Biochemist: The starting design is a nanobody against a Mov34/MPN/PAD-1 family protein from Microbacterium.

Target: MSWTVGITQGALTSIRTIIARSDPTLETGGALFGHENALVITSASAPGPNAVHQPGYFLRDLEYTQLAADRAHKVDRSQWIGEWHTHPNGPPEPSPLDLNTYISHLVDLELRFHRFIALIGSPNPRPHLSVWVLAQSPDGIELHRAALALTATDQGSRNQMPPGEATEVQHRS

Starting nanobody: QLQLVESGGGLVQAGGSMRLSCAASRNVATDHMGWHRQAPGKQRELVAKIGPSGTSYADSVKGRFTISRDNTKNTVYLQMNSLKVEDTAVYYCAALSAVSLKQYWGQGTQVTVSS

Here is the predicted structure of the unmutated complex.
């Protein structure tokens, strides 16, 4: 069965704007907020001023991310559901280091994730976004590549897959 | 294939201590290791974990249980102190590989805490 992750236009635009303004030789990223049961991303954080950016490594600014989580929660009750970052020199899929980090979050007894969303961007020559869902089962971790689809905001828009690198489309129903 | 063998369970009085061991058939230094427990009629729950980035505990055991490992012996331990009757369960060792994404389970060891 194929997986679909919804994303609001605002969240998608925010991520793409951050990538476009970032050094394309370094990783950048942030947190993803939304609703875990629906698999919908409603907002994304920037990396924060104290983030670490390297060609093959990214570490978000934890204090900045906590404030972003609080703001997102006040707006729409969303919670931390995943993270995004870029691979300027690698494929648009989680690395072994990424997987280890995601597993640490997924099995953390205080975080209580059932699923974790990873959004990986490749900024060159044109931005490509791939989205992945990690889910626990009794036999281990399931890693699923998912379709990324625009979701309606409170104004009833539709979900669609972005068609190629230069265009975004909305998808719903 | 990874095999896990638990030992150290048995009968203990409330307030007592017990140490469980989990021997792994290969090096598990980079695995996410954990102890789960299942009381009669309840679902299996994770109570402690140790991974490359540190340890975590369920609220019900914080301050009383300590997970540790000895990578030279491929062994993971659960030190259980101040035991309560509600800690009575079968305790299972588990290993989750970040490479294969597969979870492996031991056969379990019974811990019985009497009042």
């Amino acid at each position: 069965m194929s997986w679909t992750v919804g994303i609001t236009q605002g969240a998608l635009t925010s991520i793409r704007t951050i990538i476009a303004r970032s050094d394309p030789t370094l990783e950048t990223g942030g947190a993803l907020f939304g609703h875990e049961n629906a698999l919908v991303i409603t907002s994304a954080s920037a990396p924060g001023p104290n983030a670490v950016h390297q060609p093959g490594y990214f570490l978000r600014d934890l204090e900045y991310t906590q404030l972003a989580a609080d703001r997102a929660h006040k707006v729409d009750r969303s919670q931390w559901i995943g993270e995004w970052h870029t691979h300027p020199n690698g494929p648009p899929e989680p690395s072994p280091l990424d997987l280890n980090t995601y597993i640490s979050h997924l099995v953390d007894l205080e975080l209580r994730f059932h699923r974790f969303i990873a959004l990986i961007g490749s900024p060159n020559p044109r931005p490509h976004l791939s989205v992945w869902v990690l889910a626990q089962s009794p036999d281990g971790i399931e890693l699923h590549r998912a379709a990324l689809a625009l979701t309606a905001t409170d104004q009833g828009s539709r979900n669609q897959m972005p068609p190629g690198e230069a265009t975004e489309v909305q998808h719903r129903s | 294939q990874l095999q896990l063998v638990e030992s150290g369970g048995g009968l203990v009085q409330a307030g007592g201590s017990m140490r469980l061991s989990c021997a792994a058939s290969r090096n598990v230094a980079t695995d996410h290791m954990g102890w789960h427990r299942q009381a009669p009629g309840k679902q299996r729950e994770l109570v402690a974990k140790i991974g490359p980035s540190g340890t975590s505990y369920a609220d019900s055991v914080k301050g009383r249980f300590t997970i540790s490992r000895d990578n030279t012996k491929n062994t993971v331990y659960l030190q259980m102190n101040s035991l309560k009757v509600e800690d009575t369960a079968v305790y299972y060792c588990a290993a989750l590989s970040a490479v294969s994404l597969k979870q492996y389970w031991g056969q379990g060891t019974q811990v019985t805490v009497s009042s």

How does it sit?

Structural biologist: It lies across a target helix, the following loop and a nearby hairpin. At the helix, the binder's His32, Lys49, Ser53 and Ala98 meet the stretch from Asn100 to Val107. Its framework residues Leu46 and Lys62 reach the loop's Leu109 and Glu110. CDR3 runs along the hairpin, with binder Leu96 bridging hairpin and helix.

Numbering is sequential along each chain, not by an antibody scheme. All structures and outcomes here are computed, with nothing measured at the bench. Each candidate is compared with the reference, the best design so far.

Biochemist: What does Gln103→Pro do in the binder's CDR3?

Structural biologist: It is predicted to be severely damaging. Gln103 makes a backbone hydrogen bond with target Asp139, and with proline the nanobody cannot be placed reliably. Proline lacks an amide hydrogen and restricts the backbone, so it probably disrupts that pairing.

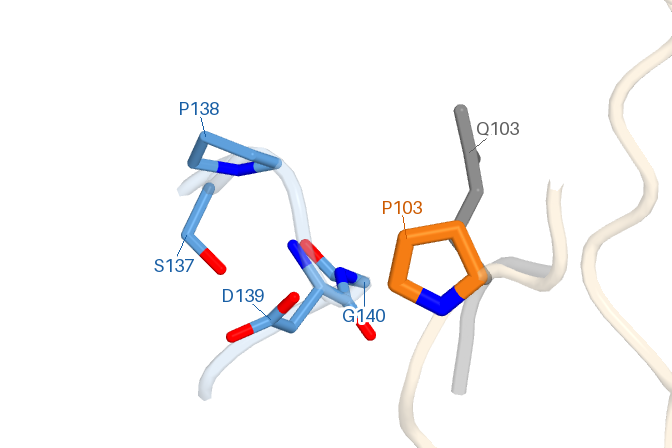
Gln103→Pro laid onto the earlier pose, with the old side chain gray, the new one orange and target Ser137 to Gly140 blue. These views use one predicted model apiece and draw its polar contacts as dashes; the text goes by what most predictions agree on, which may be fewer bonds.

Biochemist: And Pro52→Leu in CDR2?

Structural biologist: That swap is predicted to be tolerated, leaving the reference unchanged. Either residue only grazes target Asn100. Binder Thr30 and His32 gain contacts with that asparagine, to no evident benefit.

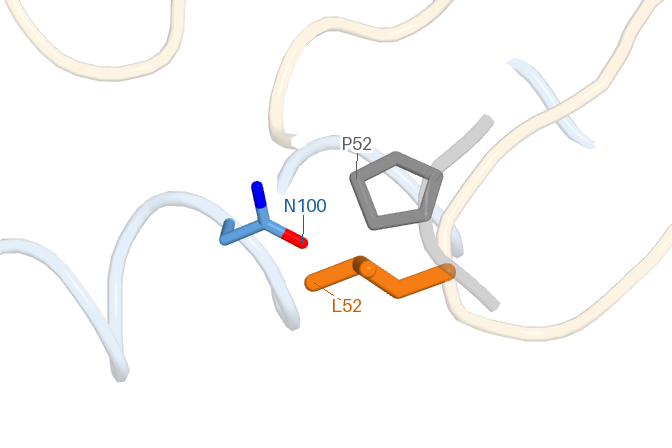
Pro52→Leu beside target Asn100.

Biochemist: What about Ser56→Lys, also in CDR2?

Structural biologist: This candidate is expected to be a weaker binder. Ser56 sits at the fringe of target Asp108 and Leu109, while the lysine version has no dependable pose. The cause is unclear, but nearby acidic residues do not guarantee that a positive charge helps.

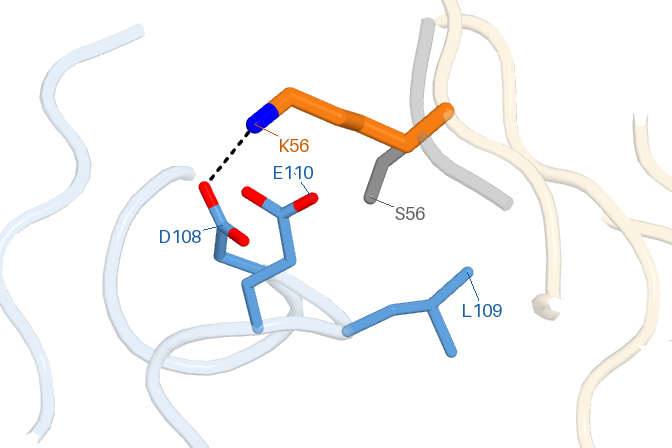
Ser56→Lys near target Asp108, Leu109 and Glu110.

Biochemist: How does Ser53→Asp fare in the same loop?

Structural biologist: It is predicted to boost binding, and this candidate becomes the reference. Both residues hydrogen-bond to target Ser104. A charged carboxylate may accept that bond more strongly, though the unchanged contact does not itself explain the gain.

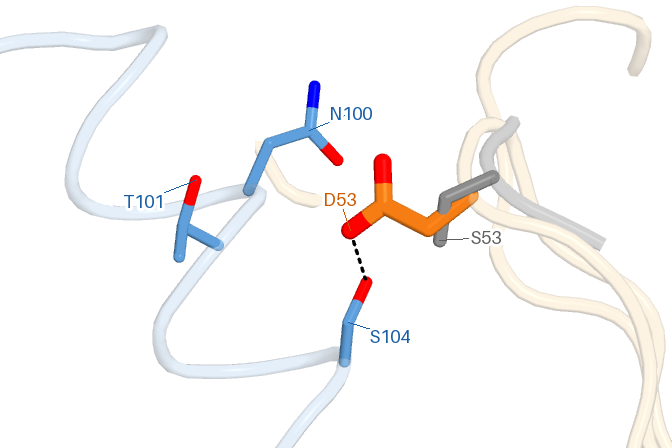
Ser53→Asp with target Asn100, Thr101 and Ser104.

Biochemist: What happens with His32→Val in CDR1?

Structural biologist: Binding is predicted to diminish sharply. His32 hydrogen-bonds to target Asn100 and rests against Ile103 and Ser104, whereas valine yields no trustworthy arrangement. Its short, nonpolar side chain cannot make that bond and probably falls short of the helix.

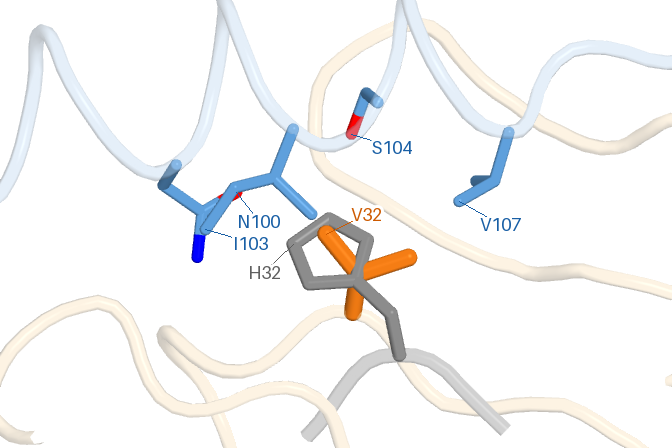
His32→Val facing target Asn100, Ile103, Ser104 and Val107.

Biochemist: And Leu96→Phe in CDR3?

Structural biologist: A much weaker binder is expected. Leu96 nestles among target Ile103, Gly140 and Ile141, and with phenylalanine the docking becomes uncertain. A flat, rigid ring may fit poorly between helix and hairpin.

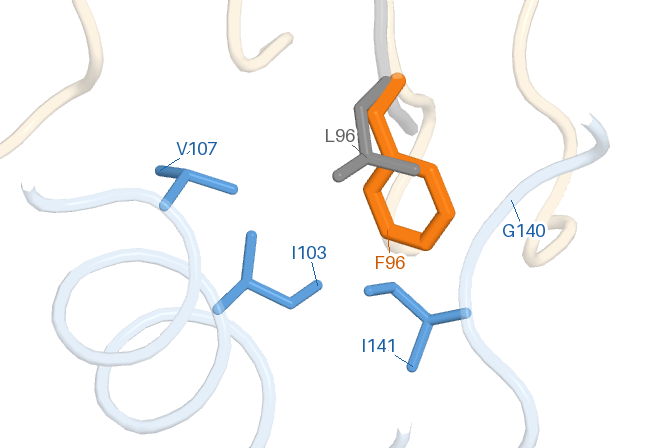
Leu96→Phe laid onto the earlier pose, among target Ile103, Val107, Gly140 and Ile141.

Biochemist: What does Gln103→Arg do in CDR3?

Structural biologist: It is predicted to be advantageous, so Arg103 joins Asp53 in the reference. Like glutamine, arginine touches target Asp139 and pairs with its backbone. It also hydrogen-bonds to Gln136 and the Ser137 backbone, and lies against Pro138. Its length and hydrogen-donating tip seem well suited to this turn. Elsewhere, binder Ser56 gains contact with target Asp108.

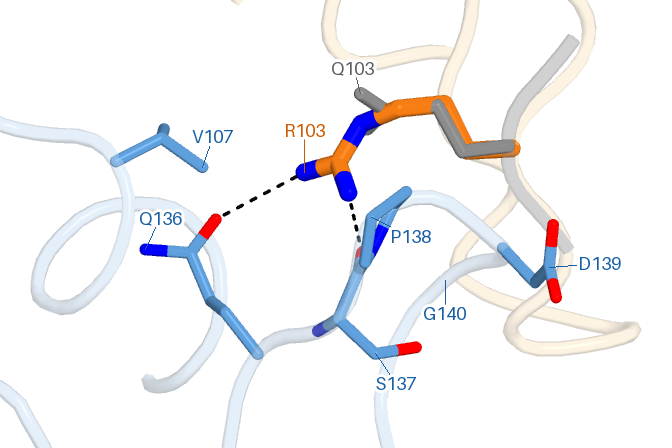
Gln103→Arg with target Val107 and Gln136 to Gly140.

Biochemist: How about Lys49→Ile in CDR2?

Structural biologist: This candidate is expected to be a stronger binder, and Ile49 is carried into the reference. Both side chains contact target Val107, but isoleucine plausibly fits that nonpolar surface without bringing a charge against it. The gain comes despite binder Ser56 losing its contact with target Asp108.

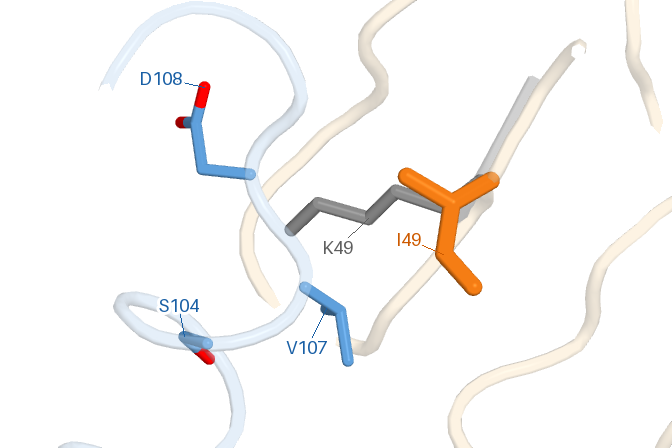
Lys49→Ile near target Ser104, Val107 and Asp108.

Biochemist: And Ile49→Leu at that position?

Structural biologist: The swap is predicted to diminish binding. Leucine still meets target Val107, so the contacts do not explain the difference. Shape may matter along with hydrophobicity, since isoleucine branches closer to the backbone.

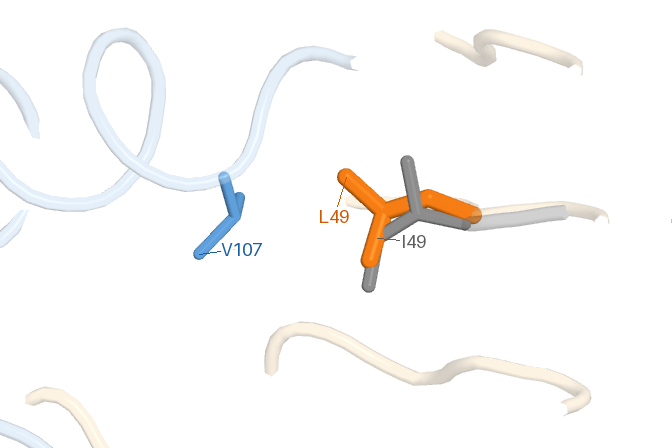
Ile49→Leu beside target Val107.

Biochemist: What if Asp53→Ser restores the starting residue in CDR2?

Structural biologist: That is predicted to be tolerated, with no clear change, and the reference keeps Asp53. By now the aspartate only brushes target Asn100 and Ser104. Serine makes no consistent contact, while binder Ser56 regains target Asp108. Aspartate's earlier advantage apparently depends on the surrounding sequence.

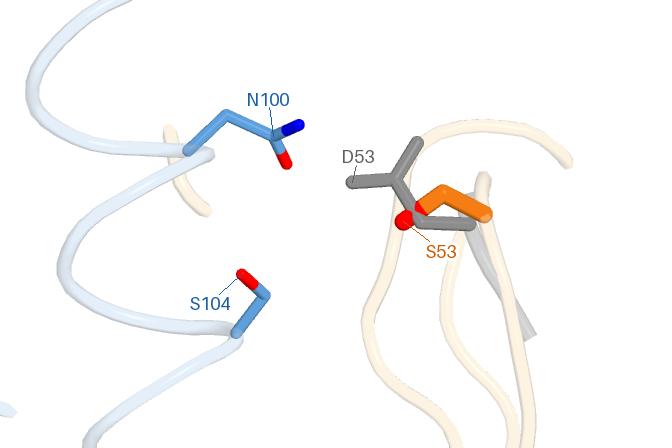
Asp53→Ser near target Asn100 and Ser104.

Biochemist: What comes of Leu96→Trp in CDR3?

Structural biologist: It is predicted to be damaging. Tryptophan keeps target Ile103 and Ile141, trades Gly140 for Val107 and hydrogen-bonds to Gln136. Other binder residues gain helix contacts, but Arg103 stops packing against target Asp139, and binder Trp105 loses its bond to the Pro138 backbone. The ring may improve contact with the helix at the expense of the hairpin turn.

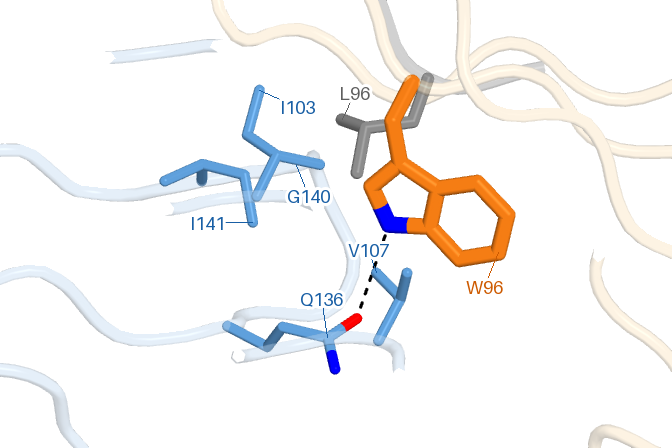
Leu96→Trp among target Ile103, Val107, Gln136, Gly140 and Ile141.

Biochemist: And His32→Arg in CDR1?

Structural biologist: Here a weaker binder is expected. Arginine keeps histidine's partners and adds a bond to the backbone of target Asn100, while binder Ser56 and Arg103 also gain contacts. However, binder Leu96, Ala98 and Leu101 lose their respective contacts with target Ile103, Asn100 and Leu143. The longer side chain may be nudging CDR3 out of place.

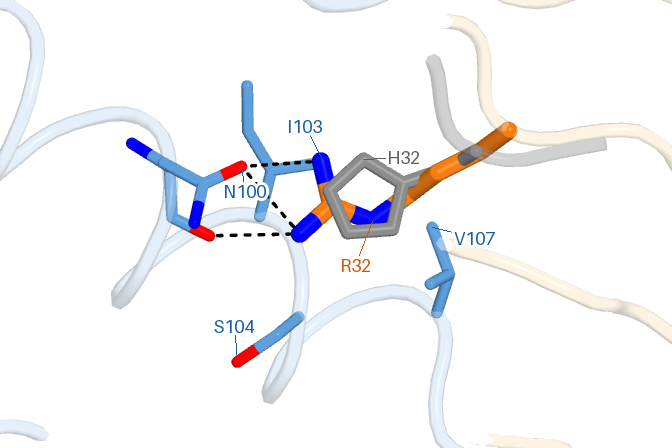
His32→Arg facing target Asn100, Ile103, Ser104 and Val107.

Biochemist: How does Ser97→Tyr fare in CDR3?

Structural biologist: Binding is predicted to diminish. Serine only skims target Ile103, and tyrosine finds no lasting partner on the target. Direct contacts leave the loss unexplained.

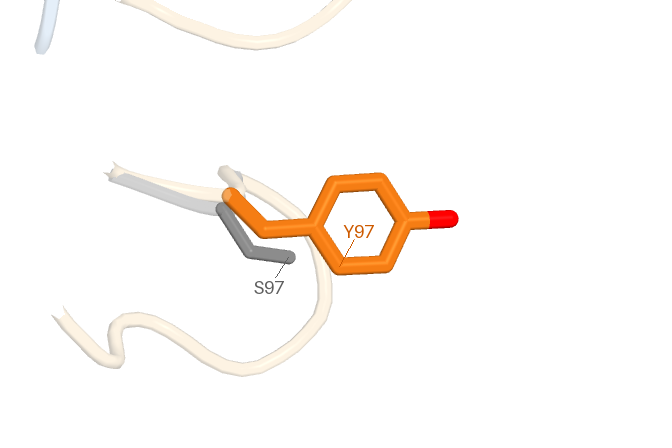
Ser97→Tyr, with no target residue close enough to draw.

Biochemist: What does Leu96→Phe do in the current reference?

Structural biologist: It is again predicted to be severely damaging. This time there is a pose, in which the ring touches target Ile103 and Ile141 and exchanges Gly140 for Val107. Binder His32 gains helix contacts, but Lys62, Leu101 and Arg103 lose packing against target Glu110, Ile141 and Asp139, respectively. Accommodating the ring seems to loosen the wider interface.

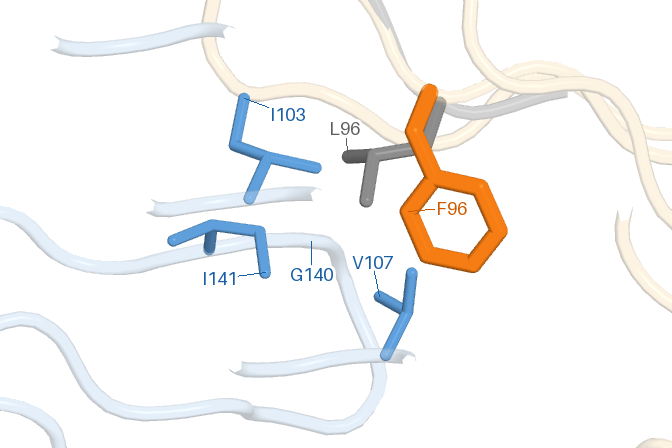
Leu96→Phe among target Ile103, Val107, Gly140 and Ile141.

Biochemist: And Ser97→Leu next door?

Structural biologist: That candidate is expected to be a weaker binder. Serine's faint touch on target Ile103 gives way to no stable contact, although binder His32 gains a hydrogen bond to target Ser104. Together with tyrosine, this suggests that a small residue here supports the loop's shape.

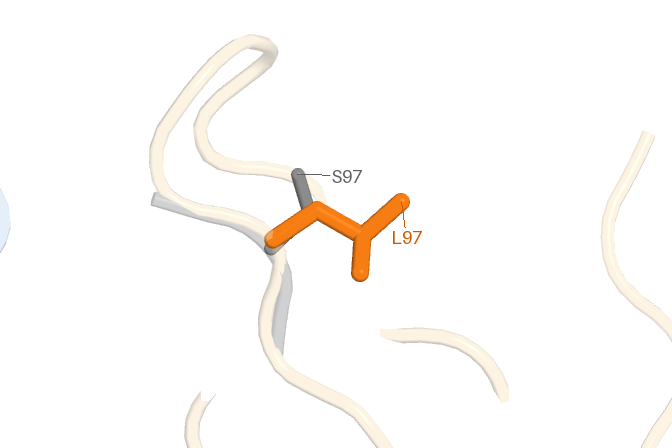
Ser97→Leu, with no target residue near enough to show.

Biochemist: What about Leu101→Met in CDR3?

Structural biologist: It is predicted to diminish binding. Methionine retains the backbone bond with target Ile141 and the packing against Ile141 and Leu143, and also reaches target Leu99 and Ile103. Binder Arg103 gains target Gly140 too. Those contacts do not explain the decline, though methionine's flexibility may make it costlier to hold in place.

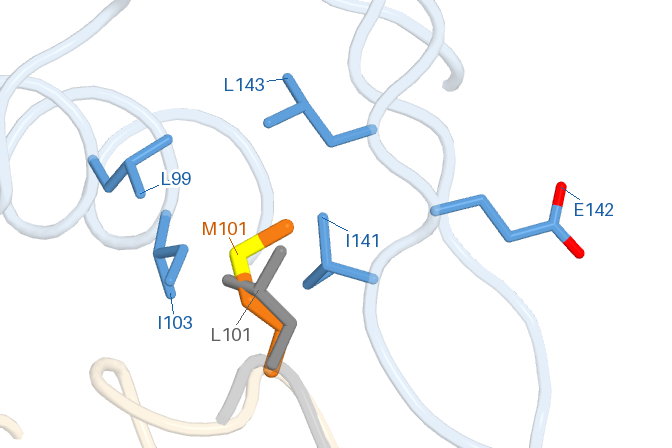
Leu101→Met with target Leu99, Ile103 and Ile141 to Leu143.

Biochemist: How does Arg103→Lys compare in that loop?

Structural biologist: The swap is predicted to be damaging. Lysine keeps only the backbone bond with target Asp139, giving up the bonds to Gln136 and Ser137 and the packing along the turn. Binder Trp105 also loses its bond to target Pro138, and new contacts from binder His32 and Ser56 do not compensate. Arginine's branched tip probably matters more than charge alone.

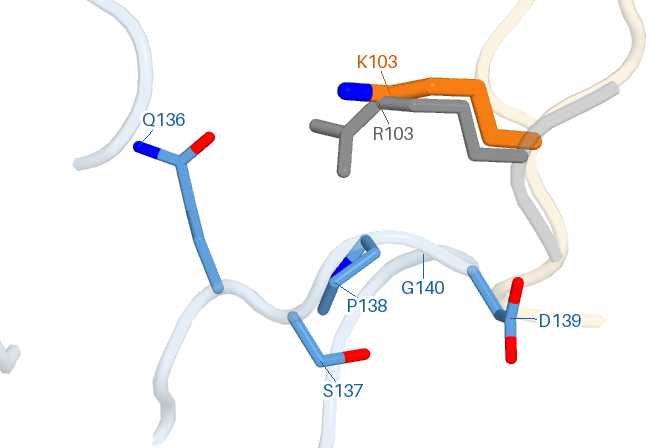
Arg103→Lys beside target Gln136 to Gly140.

Biochemist: And Leu96→His in CDR3?

Structural biologist: A far weaker binder is expected. Leucine's seat among target Ile103, Gly140 and Ile141 is largely nonpolar, and histidine leaves the complex without a reliable structure. A polar ring probably mismatches both its shape and its chemistry.

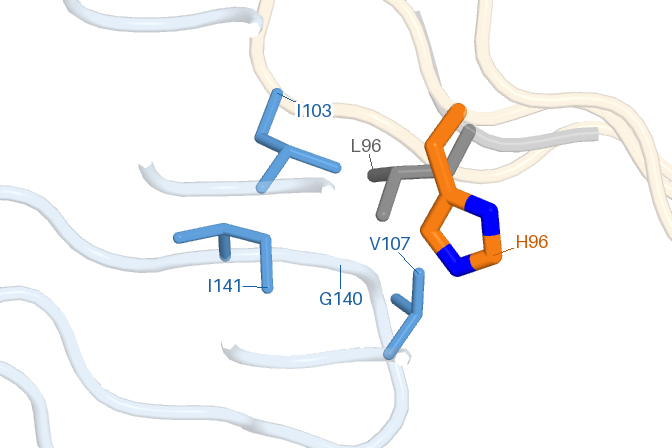
Leu96→His among target Ile103, Val107, Gly140 and Ile141.

Biochemist: Which candidate comes out best overall?

Structural biologist: The one combining Ser53→Asp, Gln103→Arg and Lys49→Ile. It is expected to be a much stronger binder than the start, and its interface is predicted with confidence.

Its sequence: QLQLVESGGGLVQAGGSMRLSCAASRNVATDHMGWHRQAPGKQRELVAIIGPDGTSYADSVKGRFTISRDNTKNTVYLQMNSLKVEDTAVYYCAALSAVSLKRYWGQGTQVTVSS

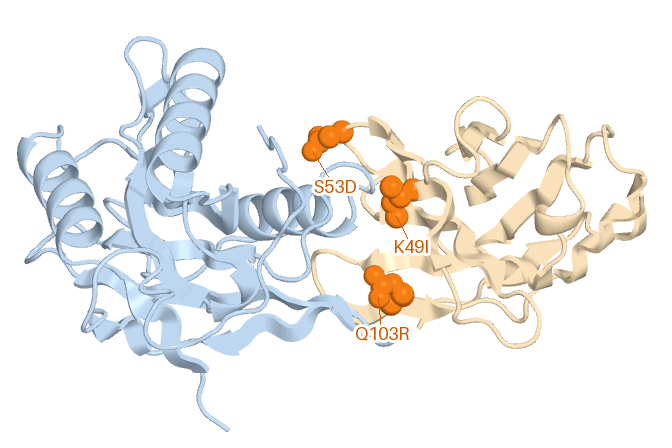
The whole final complex, with the target pale blue, the binder pale orange and side chains that differ from the start as orange spheres.

Biochemist: So what does this target want from a binder?

Structural biologist: The predictions favor well-fitted aliphatic side chains on its nonpolar surface: binder Ile49 against target Val107, Leu96 between helix and hairpin, and Leu101 against target Ile141 and Leu143. Around these, they favor binder His32 bonding to target Asn100 and binder Arg103 engaging the hairpin turn, with CDR3 backbone bonds to target Asp139 and Ile141 intact. Binder position 97 does best as serine, while Asp53 helps only in some contexts.

The framework contributes in the final model too. Leu46 meets target Leu109, Trp105 bonds to target Pro138, and Asp59 and Lys62 form salt bridges with target Arg112 and Glu110, though no swap tests these positions.

In the binder, the predictions argue against rings at 96, proline or lysine at 103, valine or arginine at 32, lysine at 56 and bulk at 97. Even leucine at 49 and methionine at 101 fall short, so neither similar chemistry nor extra contacts ensures better predicted binding.